Designing a minibinder against PTS sugar transporter subunit IIA

A lone proline sits in a helix at one side of the binding site, near a strand of valine, leucine and threonine and a stretch rich in alanine and glycine. The target is PTS sugar transporter subunit IIA from Actinomycetes, possibly just one domain of it, and the binder has 66 residues. Every structure here is computed, and each effect reflects a prediction of the interface rather than a measurement.

Target sequence: MKGKKSSVSSMLTGGAAAGGAAASAGAVAAGDHQGPIHKIVFACDAGMGSSAMGASVLRRKIQAAGFGDVTVVNKAISNLQDEFDLIITHQDLADRAGPRVPSAVLVTVDNFINSPKYDQVVELLESTNRDGGTDQHAAAAAPAAGAAGAAAGAGAAAGPATSDLLSRESIVLEGSARSRDEAITEAGRLLVASGSVDPSYVDAMHERERSVSTYVGNLLAIPHGTNEAKSAIKKTTLSFVRYPQGIDWNGNEVKFAVGIAGMGDDHLALLQQLAGIFLDEAKVARLEAATSADNVPALLSEVDV

Starting binder: EMRVTFELDGRTVTIYLRRRGKRKNVRVKVDGKRAIFLSVMESKDTYKFTFFFKGKIYNVILRKRR

The predicted pose of the binder on its target:
């Protein structure tokens, strides 16, 4: 049984100081190899959408690399139990999420669509699950058979297509907002105008943005309300607003604000579809270049892989 | 920006941390080679850095200087 930690000498010297002050560090503790990783969780404070997007992207990469026996699920931080081998969360949430799952390897990302951490997680799995140096690990090479039916919460949820949930009136190719807060309001007011949400949902969308930004990478933000505001949703719908000039979204450029009002399980299905579309840079470029609102549903209905 | 060099299991580890607001940008090198940075957790008195290098996951606790 290997449970002893390597000892660390704390004779630390700061590097050559540009700017004068030397930094020093105290005691250092090292962790041992934890064995194979089979259960991965994406955790978010109130953004079931953002963590579901991240989970979808990582799951595709893990499956493509041949790790079909690794499950990827998403959960709110408040619902976390210490039952996972690896947890992924936004860097702004690390101090809250980490203590909930002390047995898990903590990995932080700064966005959910195009984080380089996902490729690094696959590289980690190559070492922990495939290149393991122990007989117990090597003997547990699991077949990928049946992986399509295995994952809880991982399946392609059979929900309405994003193209079917965008009416012409909820598509704006030249949005008027010039700031993040104005863009959240503009996307939300389209949802109110469609009759899909109570007007209070717009305030909930602003509240949701303040906890962890709904910017998800690749020029996309997905403003949506808090979990408590789900009762204000009357039907599943989307709004689509393009900003050709870009919006500064906490230091990130956003050209697409997609307002989301999702009832029940529709929310997850919509996020998985949006992640697939906006991961494809060629589709994003075509959305950027679109000249008619009628082109948007057509581009969103082009489902590849 | 913070740069800390120390020895761990006979290897030289250098951690680079740069802040931008609440964001923490971290790079880790072990014996001059790039390691995979996984996470940093900050408390009142410490940082806890997690990184991966050559098949091992390391958790390193560094005390903040006063």
């Amino acid at each position: 049984m290997k449970g002893k930690k390597s000892s660390v000498s704390s004779m630390l010297t700061g590097g050559a100081a540009a700017g004068g002050a030397a930094a020093s560090a105290g005691a250092v503790a090292a962790g041992d190899h934890q064995g194979p990783i089979h259960k991965i969780v994406f955790a978010c404070d109130a953004g079931m959408g953002s963590s579901a997007m991240g989970a979808s992207v990582l799951r595709r990469k893990i499956q493509a690399a041949g790790f079909g026996d690794v499950t990827v699920v998403n959960k709110a931080i408040s619902n976390l139990q210490d039952e996972f081998d690896l947890i992924i969360t936004h860097q702004d949430l690390a101090d809250r999420a980490g203590p909930r799952v002390p047995s898990a390897v903590l990995v932080t990302v700064d966005n959910f669509i195009n984080s380089p951490k996902y490729d690094q997680v696959v590289e980690l799995l190559e070492s922990t699950n495939r290149d393991g140096g122990t007989d117990q690990h090597a003997a547990a090479a699991a077949p990928a058979a049946g992986a399509a039916g295995a994952a809880a919460g991982a399946g392609a949820a059979a929900g309405p297509a994003t193209s079917d949930l965008l009416s012409r009136e909820s598509i704006v190719l030249e949005g008027s907002a010039r700031s993040r807060d104005e863009a959240i309001t503009e996307a939300g007011r389209l949802l109110v105008a469609s009759g899909s949400v109570d007007p209070s949902y717009v305030d909930a969308m602003h509240e949701r943005e303040r906890s962890v930004s709904t910017y998800v990478g690749n020029l996309l933000a997905i403003p949506h309300g808090t979990n408590e505001a789900k009762s204000a949703i009357k039907k599943t719908t989307l709004s689509f607003v393009r900003y050709p000039q870009g919006i500064d979204w906490n230091g990130n450029e956003v050209k697409f604000a997609v307002g989301i009002a999702g009832m029940g399980d529709d929310h997850l299905a919509l996020l998985q579809q949006l992640a697939g579309i906006f991961l494809d840079e060629a589709k994003v470029a075509r959305l950027e270049a679109a000249t008619s609102a009628d082109n948007v549903p057509a581009l969103l209905s082009e489902v590849d892989v | 920006e913070m740069r800390v060099t120390f020895e761990l299991d006979g290897r030289t580890v250098t951690i680079y941390l740069r802040r931008r607001g609440k964001r923490k940008n971290v790079r880790v090198k072990v014996d001059g080679k790039r390691a995979i940075f996984l996470s940093v957790m900050e408390s009142k008195d410490t940082y806890k850095f997690t990184f991966f290098f050559k098949g091992k996951i390391y958790n390193v606790i560094l005390r903040k200087r006063r």

That proline is target P99, touched at the outset by binder M41. Binder L38 lies along the target strand at V107 and T108, while binder F52 and I57 meet target L124 on another helix. Each mutant is made from the baseline, the best design so far, and compared with it.

1. What does R63K do? It leaves predicted binding about the same, so the baseline stays. Binder R63 rests against target G26, whereas the lysine finds no lasting partner, and binder L62 leaves target A25. These contacts seem to contribute little.

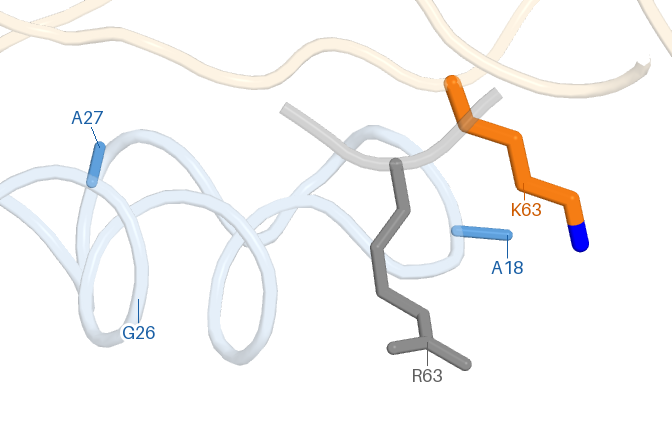
R63K near target A18, G26 and A27, with the old side chain in gray, the new one in orange and target residues in blue. Throughout, dashed lines are the polar contacts of just the one model drawn; the text goes by what most predictions agree on, which may be fewer bonds.

2. How does R23N+K24Y+I57A+N59V fare? It is expected to be a much weaker binder and is dropped. No reliable pose emerges, so only the old contacts can guide us. Binder R23 lies against target Q91, and binder I57 against the hydrophobic target pair V105 and L124. Alanine would cover that pair poorly, but any of the four substitutions could be responsible.

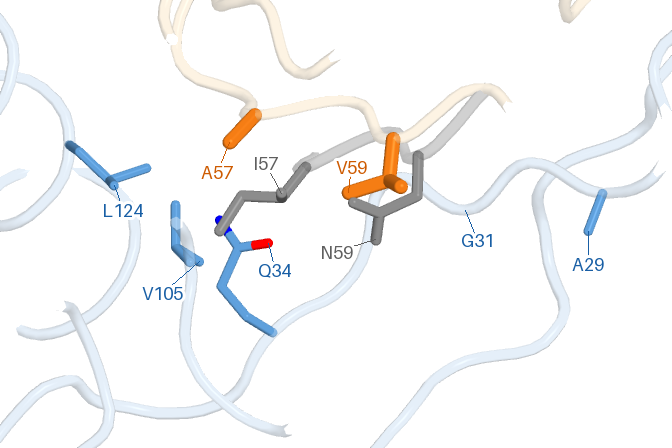
I57A and N59V with target A29, G31, Q34, V105 and L124.

3. What about F6D+I36N+F52Y+K56N? Predicted binding hardly moves, and the baseline stands. In a shifted pose, binder N36 hydrogen-bonds to target E123, and binder N56 to the backbone of target H33. Meanwhile binder position 6 loses target V28, and position 52 keeps target L124 but loses S127. The gains and losses may cancel.

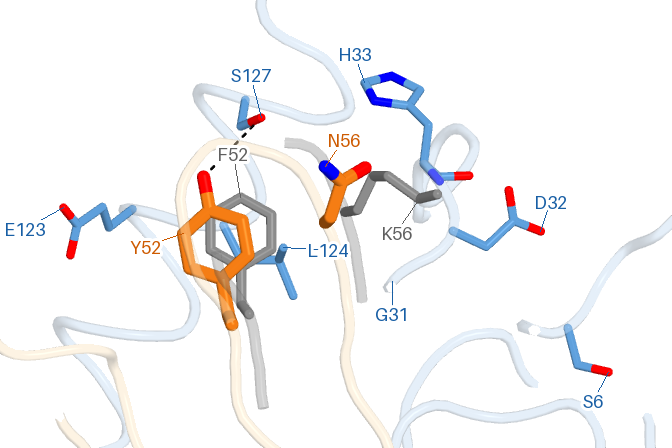
F52Y and K56N with target G31, D32, H33, E123, L124 and S127.

4. Does T5L matter? The mutant is expected to bind about as well as the baseline and is not kept. Binder T5 has no stable contact, while L5 forms backbone hydrogen bonds with target T13 and G14. Pairing with this probably flexible stretch brings no evident benefit.

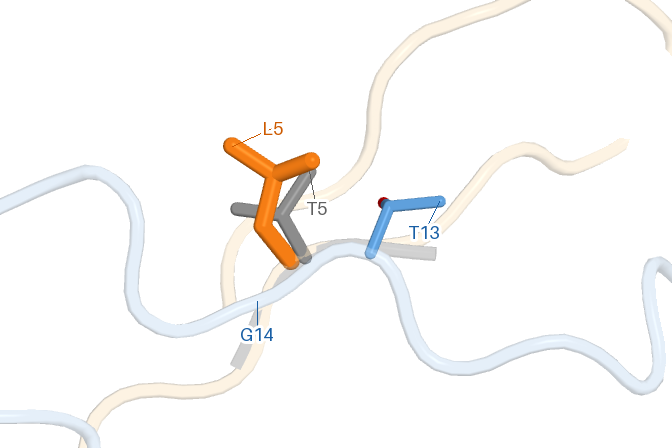
T5L beside target T13 and G14.

5. What follows from the charge reversal R3D? Binding is predicted to stay level, and arginine remains. Neither side chain holds on to the target, which may explain the indifference. The pose moves, parting binder R23 from target Q91 and binder R65 from target A22 at no apparent cost.

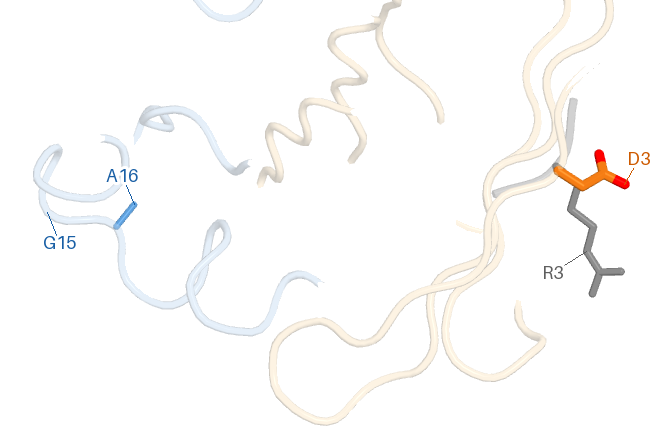
R3D near target G15 and A16.

6. Where does L8V+N59K lead? It is predicted to strengthen binding and becomes the baseline. Binder position 8 moves from target A30 to V28, and position 59, formerly just brushing the target, pairs its backbone with target A29. As the pose shifts, binder F37 reaches target K117, though some hydrogen bonds elsewhere are lost. Better strand pairing may be the reason, but neither substitution is tested alone.

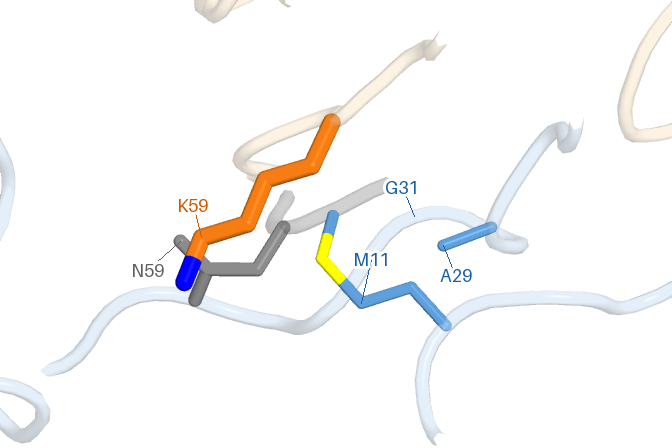
N59K with target M11, A29 and G31.

7. What happens with S39G? This mutant is expected to be a stronger binder and is carried forward. Binder S39 hydrogen-bonds to the backbone of target L106 and lies against target L106 through T108, which glycine only grazes. The binder resettles, however: its M41 meets target G98 and P99, and its K24 makes a backbone hydrogen bond to target Q91. Removing the side chain plausibly allows a better overall fit, worth more than the contacts given up.

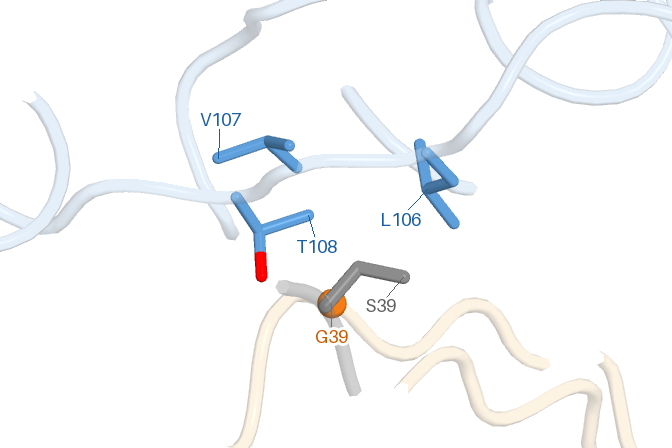
S39G opposite target L106, V107 and T108.

8. How does V8I+V40P+I57A+I61E turn out? It is predicted to weaken binding greatly and is discarded. No dependable pose is found, so the cause is uncertain. Alanine again replaces the binder isoleucine covering target V105 and L124, glutamate puts a charge where binder I61 meets target V28, and proline removes a backbone hydrogen-bond donor from a binder strand. Any of these could hurt.

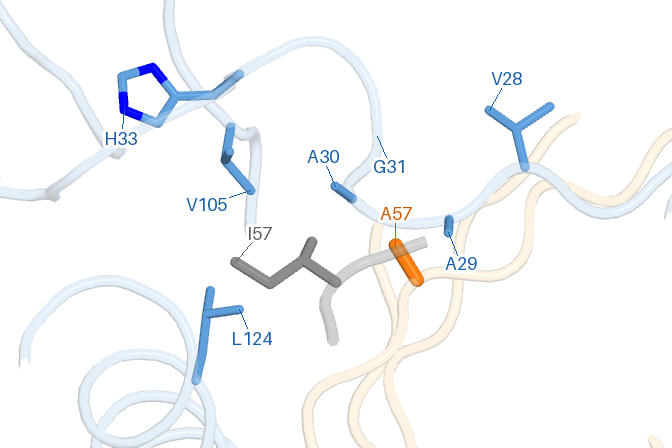
I57A with target V28 through G31, H33, V105 and L124.

9. What comes of M41A+R65L? Predicted binding is essentially unchanged, so the baseline holds. Binder M41 spans target A94, G98, P99 and L106, while alanine reaches only A94. In the altered pose, binder T50 takes up target L106 and binder L65 touches target A23. Either the methionine is dispensable or the new contacts compensate.

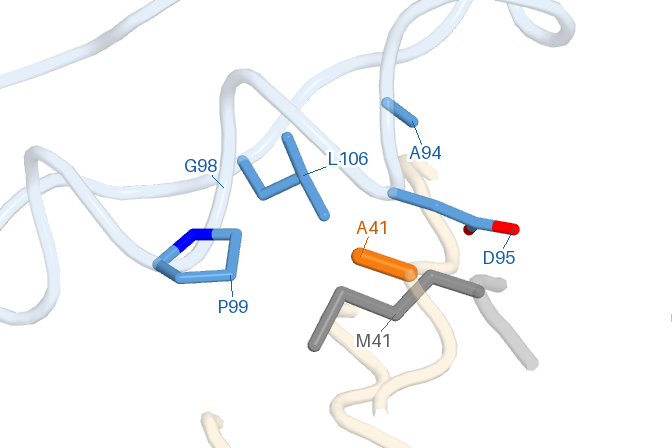
M41A with target A94, D95, G98, P99 and L106.

10. And R65L alone? It too is expected to bind much like the baseline and is set aside. Leucine finds target A25 where arginine had no regular partner. With the pose shifted, binder I57 and K59 pair with the backbone of target H33 and G31, while binder F37 leaves target K117. This neutral result suggests that R65L was not hiding a large penalty from M41A.

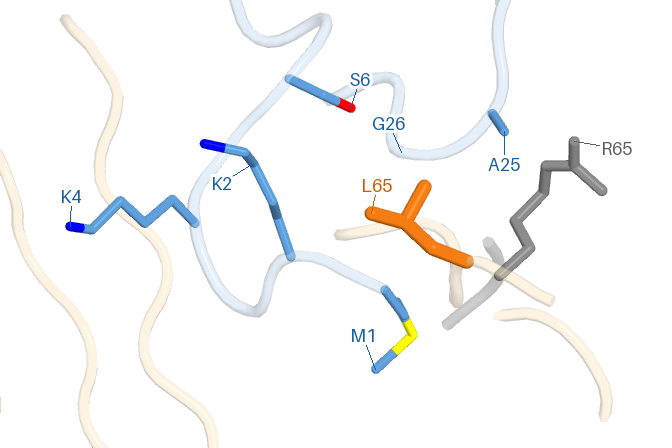
R65L, with the old binder laid onto the new pose, near target M1, K2, K4, S6, A25 and G26.

11. What is the effect of F37L? The mutant is expected to be a weaker binder, and phenylalanine stays. The ring lies against target K117, whose long hydrocarbon stem suits a flat partner, whereas leucine scarcely reaches it. Other mutants lose that contact harmlessly, so the wider rearrangement may matter more: binder L38 leaves target V107, and binder K24 and E42 lose their backbone hydrogen bonds to target Q91 and D95.

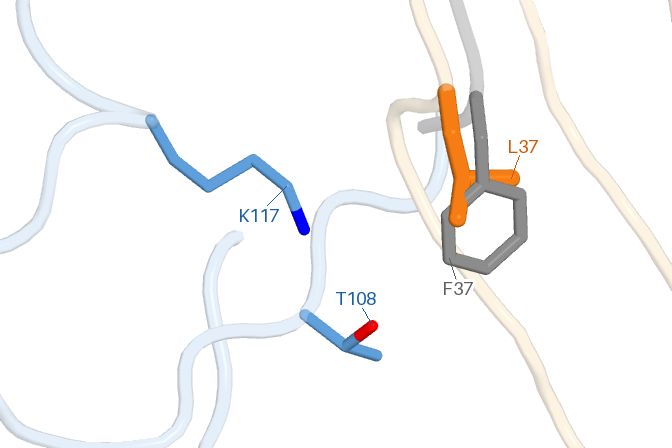
F37L beside target T108 and K117.

12. Does K48R make a difference? No real change in binding is predicted, and the baseline is retained. Both positively charged side chains only skim target P102. The pose adjusts, giving binder K56 a salt bridge with target D32 and separating binder F37 from target K117, with no net gain.

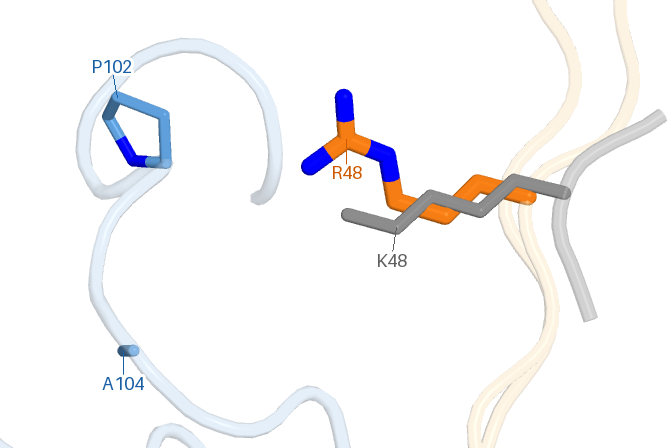
K48R near target P102 and A104.

13. What does E1S+I61V+L62A+R65L bring? It is predicted to strengthen binding, and all four substitutions enter the baseline. Binder position 61 trades a contact with target V28 for backbone pairing with target A29, and binder L65 rests on target S24. Binder S1 stays clear of the target, and binder A62 touches it only lightly. In the new pose, binder I57 pairs with target H33 and binder F52 gains target E123. Smaller side chains may help the strands align, though no single substitution can take the credit.

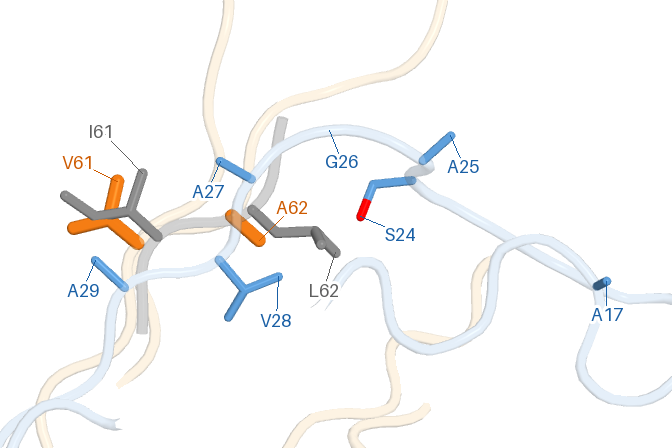
I61V and L62A with target A17 and S24 through A29.

14. How does L38Y+Y58H+K59Y+V61R compare? It is expected to be a far weaker binder and is not adopted. Binder Y38 keeps the leucine's contacts and adds target Q120, so lost contacts there are no explanation. But binder position 59 gives up target V105 and a hydrogen bond to the backbone of target S103, position 58 loosens from target D32, and binder M41 leaves target A94 and L106. The bulkier side chains may push the binder out of place.

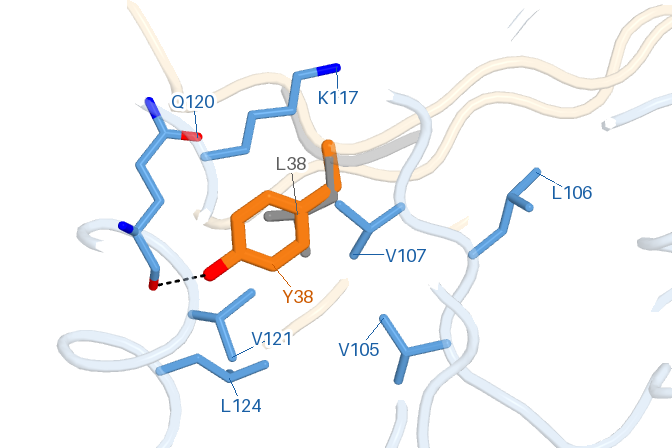
L38Y with target V105, L106, V107, K117, Q120, V121 and L124.

15. What about R23P? It is predicted to weaken binding sharply, so arginine stays. Binder R23 makes only glancing contact with target Q91 and D110, and proline has no persistent contact. Yet neighboring binder K24 loses its backbone hydrogen bond to target Q91 and its salt bridge with target D95, and binder F52 leaves target E123. Proline probably distorts the strand that positions K24.

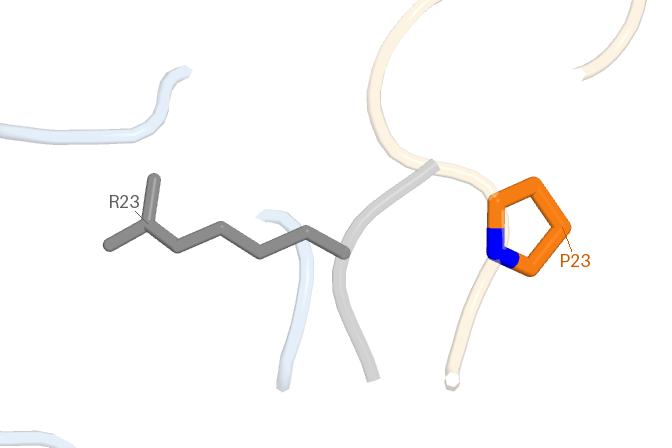
R23P, with the old binder laid onto the new pose and no target residue close enough to draw.

16. What results from T5D+F37Y+L38F+R63K? A much weaker binder is expected, and the baseline is unchanged. Binder F38 retains its backbone hydrogen bonds and adds target V105 and Q120, while binder K63 pairs with target S24. Binder D5 and Y37 make only faint contact. As the pose moves, binder K24, V40 and M41 lose their holds on target Q91, T108 and A94, respectively. The ring at 38 may be too large, although it is not tested alone.

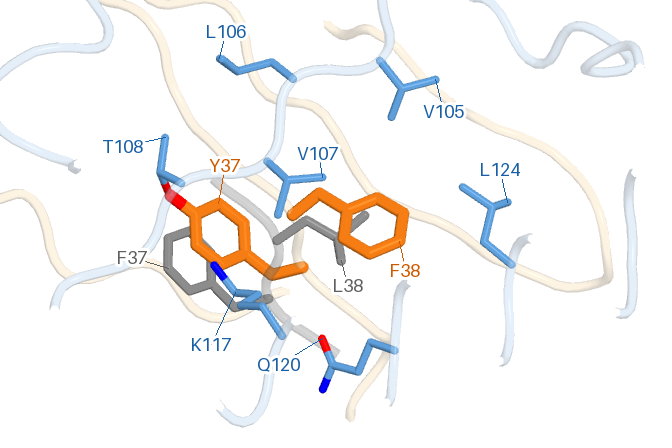
L38F and F37Y with target V105 through T108, K117, Q120 and L124.

17. What does F6W+L38Y+Y58V+R63N do? It is predicted to weaken binding considerably and is left behind. Binder position 6 moves from target A30 to L12, position 58 slackens against target D32, and N63 touches target G26. Binder Y38 keeps its backbone pairing, but binder K24 and V40 again lose their hydrogen bonds to target Q91 and T108. Every mutant with a ring at 38 fares badly, which suggests crowding without proving it.

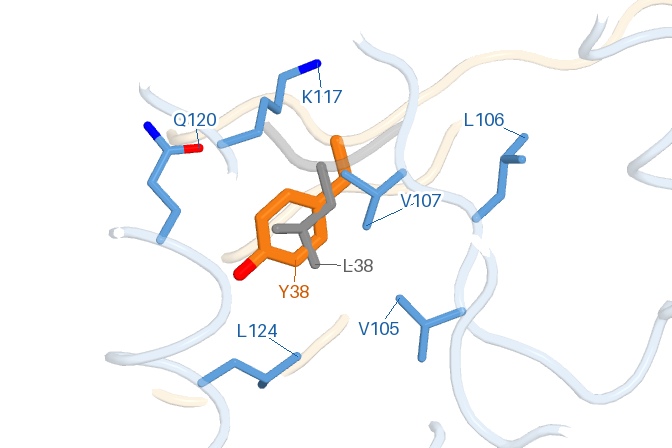
L38Y with target V105, L106, V107, K117, Q120 and L124.

The best design is mutant 13, carrying E1S+L8V+S39G+N59K+I61V+L62A+R65L relative to the start. It is expected to be a far stronger binder than the starting design, and its interface is modelled with confidence.

Final binder: SMRVTFEVDGRTVTIYLRRRGKRKNVRVKVDGKRAIFLGVMESKDTYKFTFFFKGKIYKVVARKLR

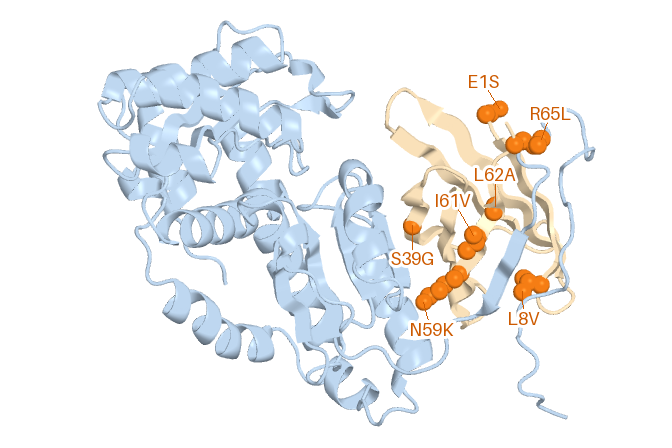
The whole final complex, with the target in pale blue, the binder in pale orange and side chains that differ from the start as orange spheres.

What does this target want from a binder? The predictions favor backbone pairing in two places: binder L38 and V40 against target T108, and binder I57, K59 and V61 along target H33, G31 and A29. Around that pairing they favor hydrophobic cover, with leucine at binder 38 over target V107 and L124, isoleucine at 57 over target V105 and L124, and an aromatic at 52 beside target L124. Glycine is preferred to serine at binder 39, and phenylalanine to leucine at 37. Binder K24 supplies a positive charge beside target D95, while binder M41 covers target P99 but appears replaceable.

The predictions argue against proline at binder 23. Less firmly, because these came with other substitutions, they disfavor aromatics at binder 38 and alanine at 57. The single changes tried at binder 3, 5, 48, 63 and 65 offer little, and an added contact is no guarantee of stronger predicted binding.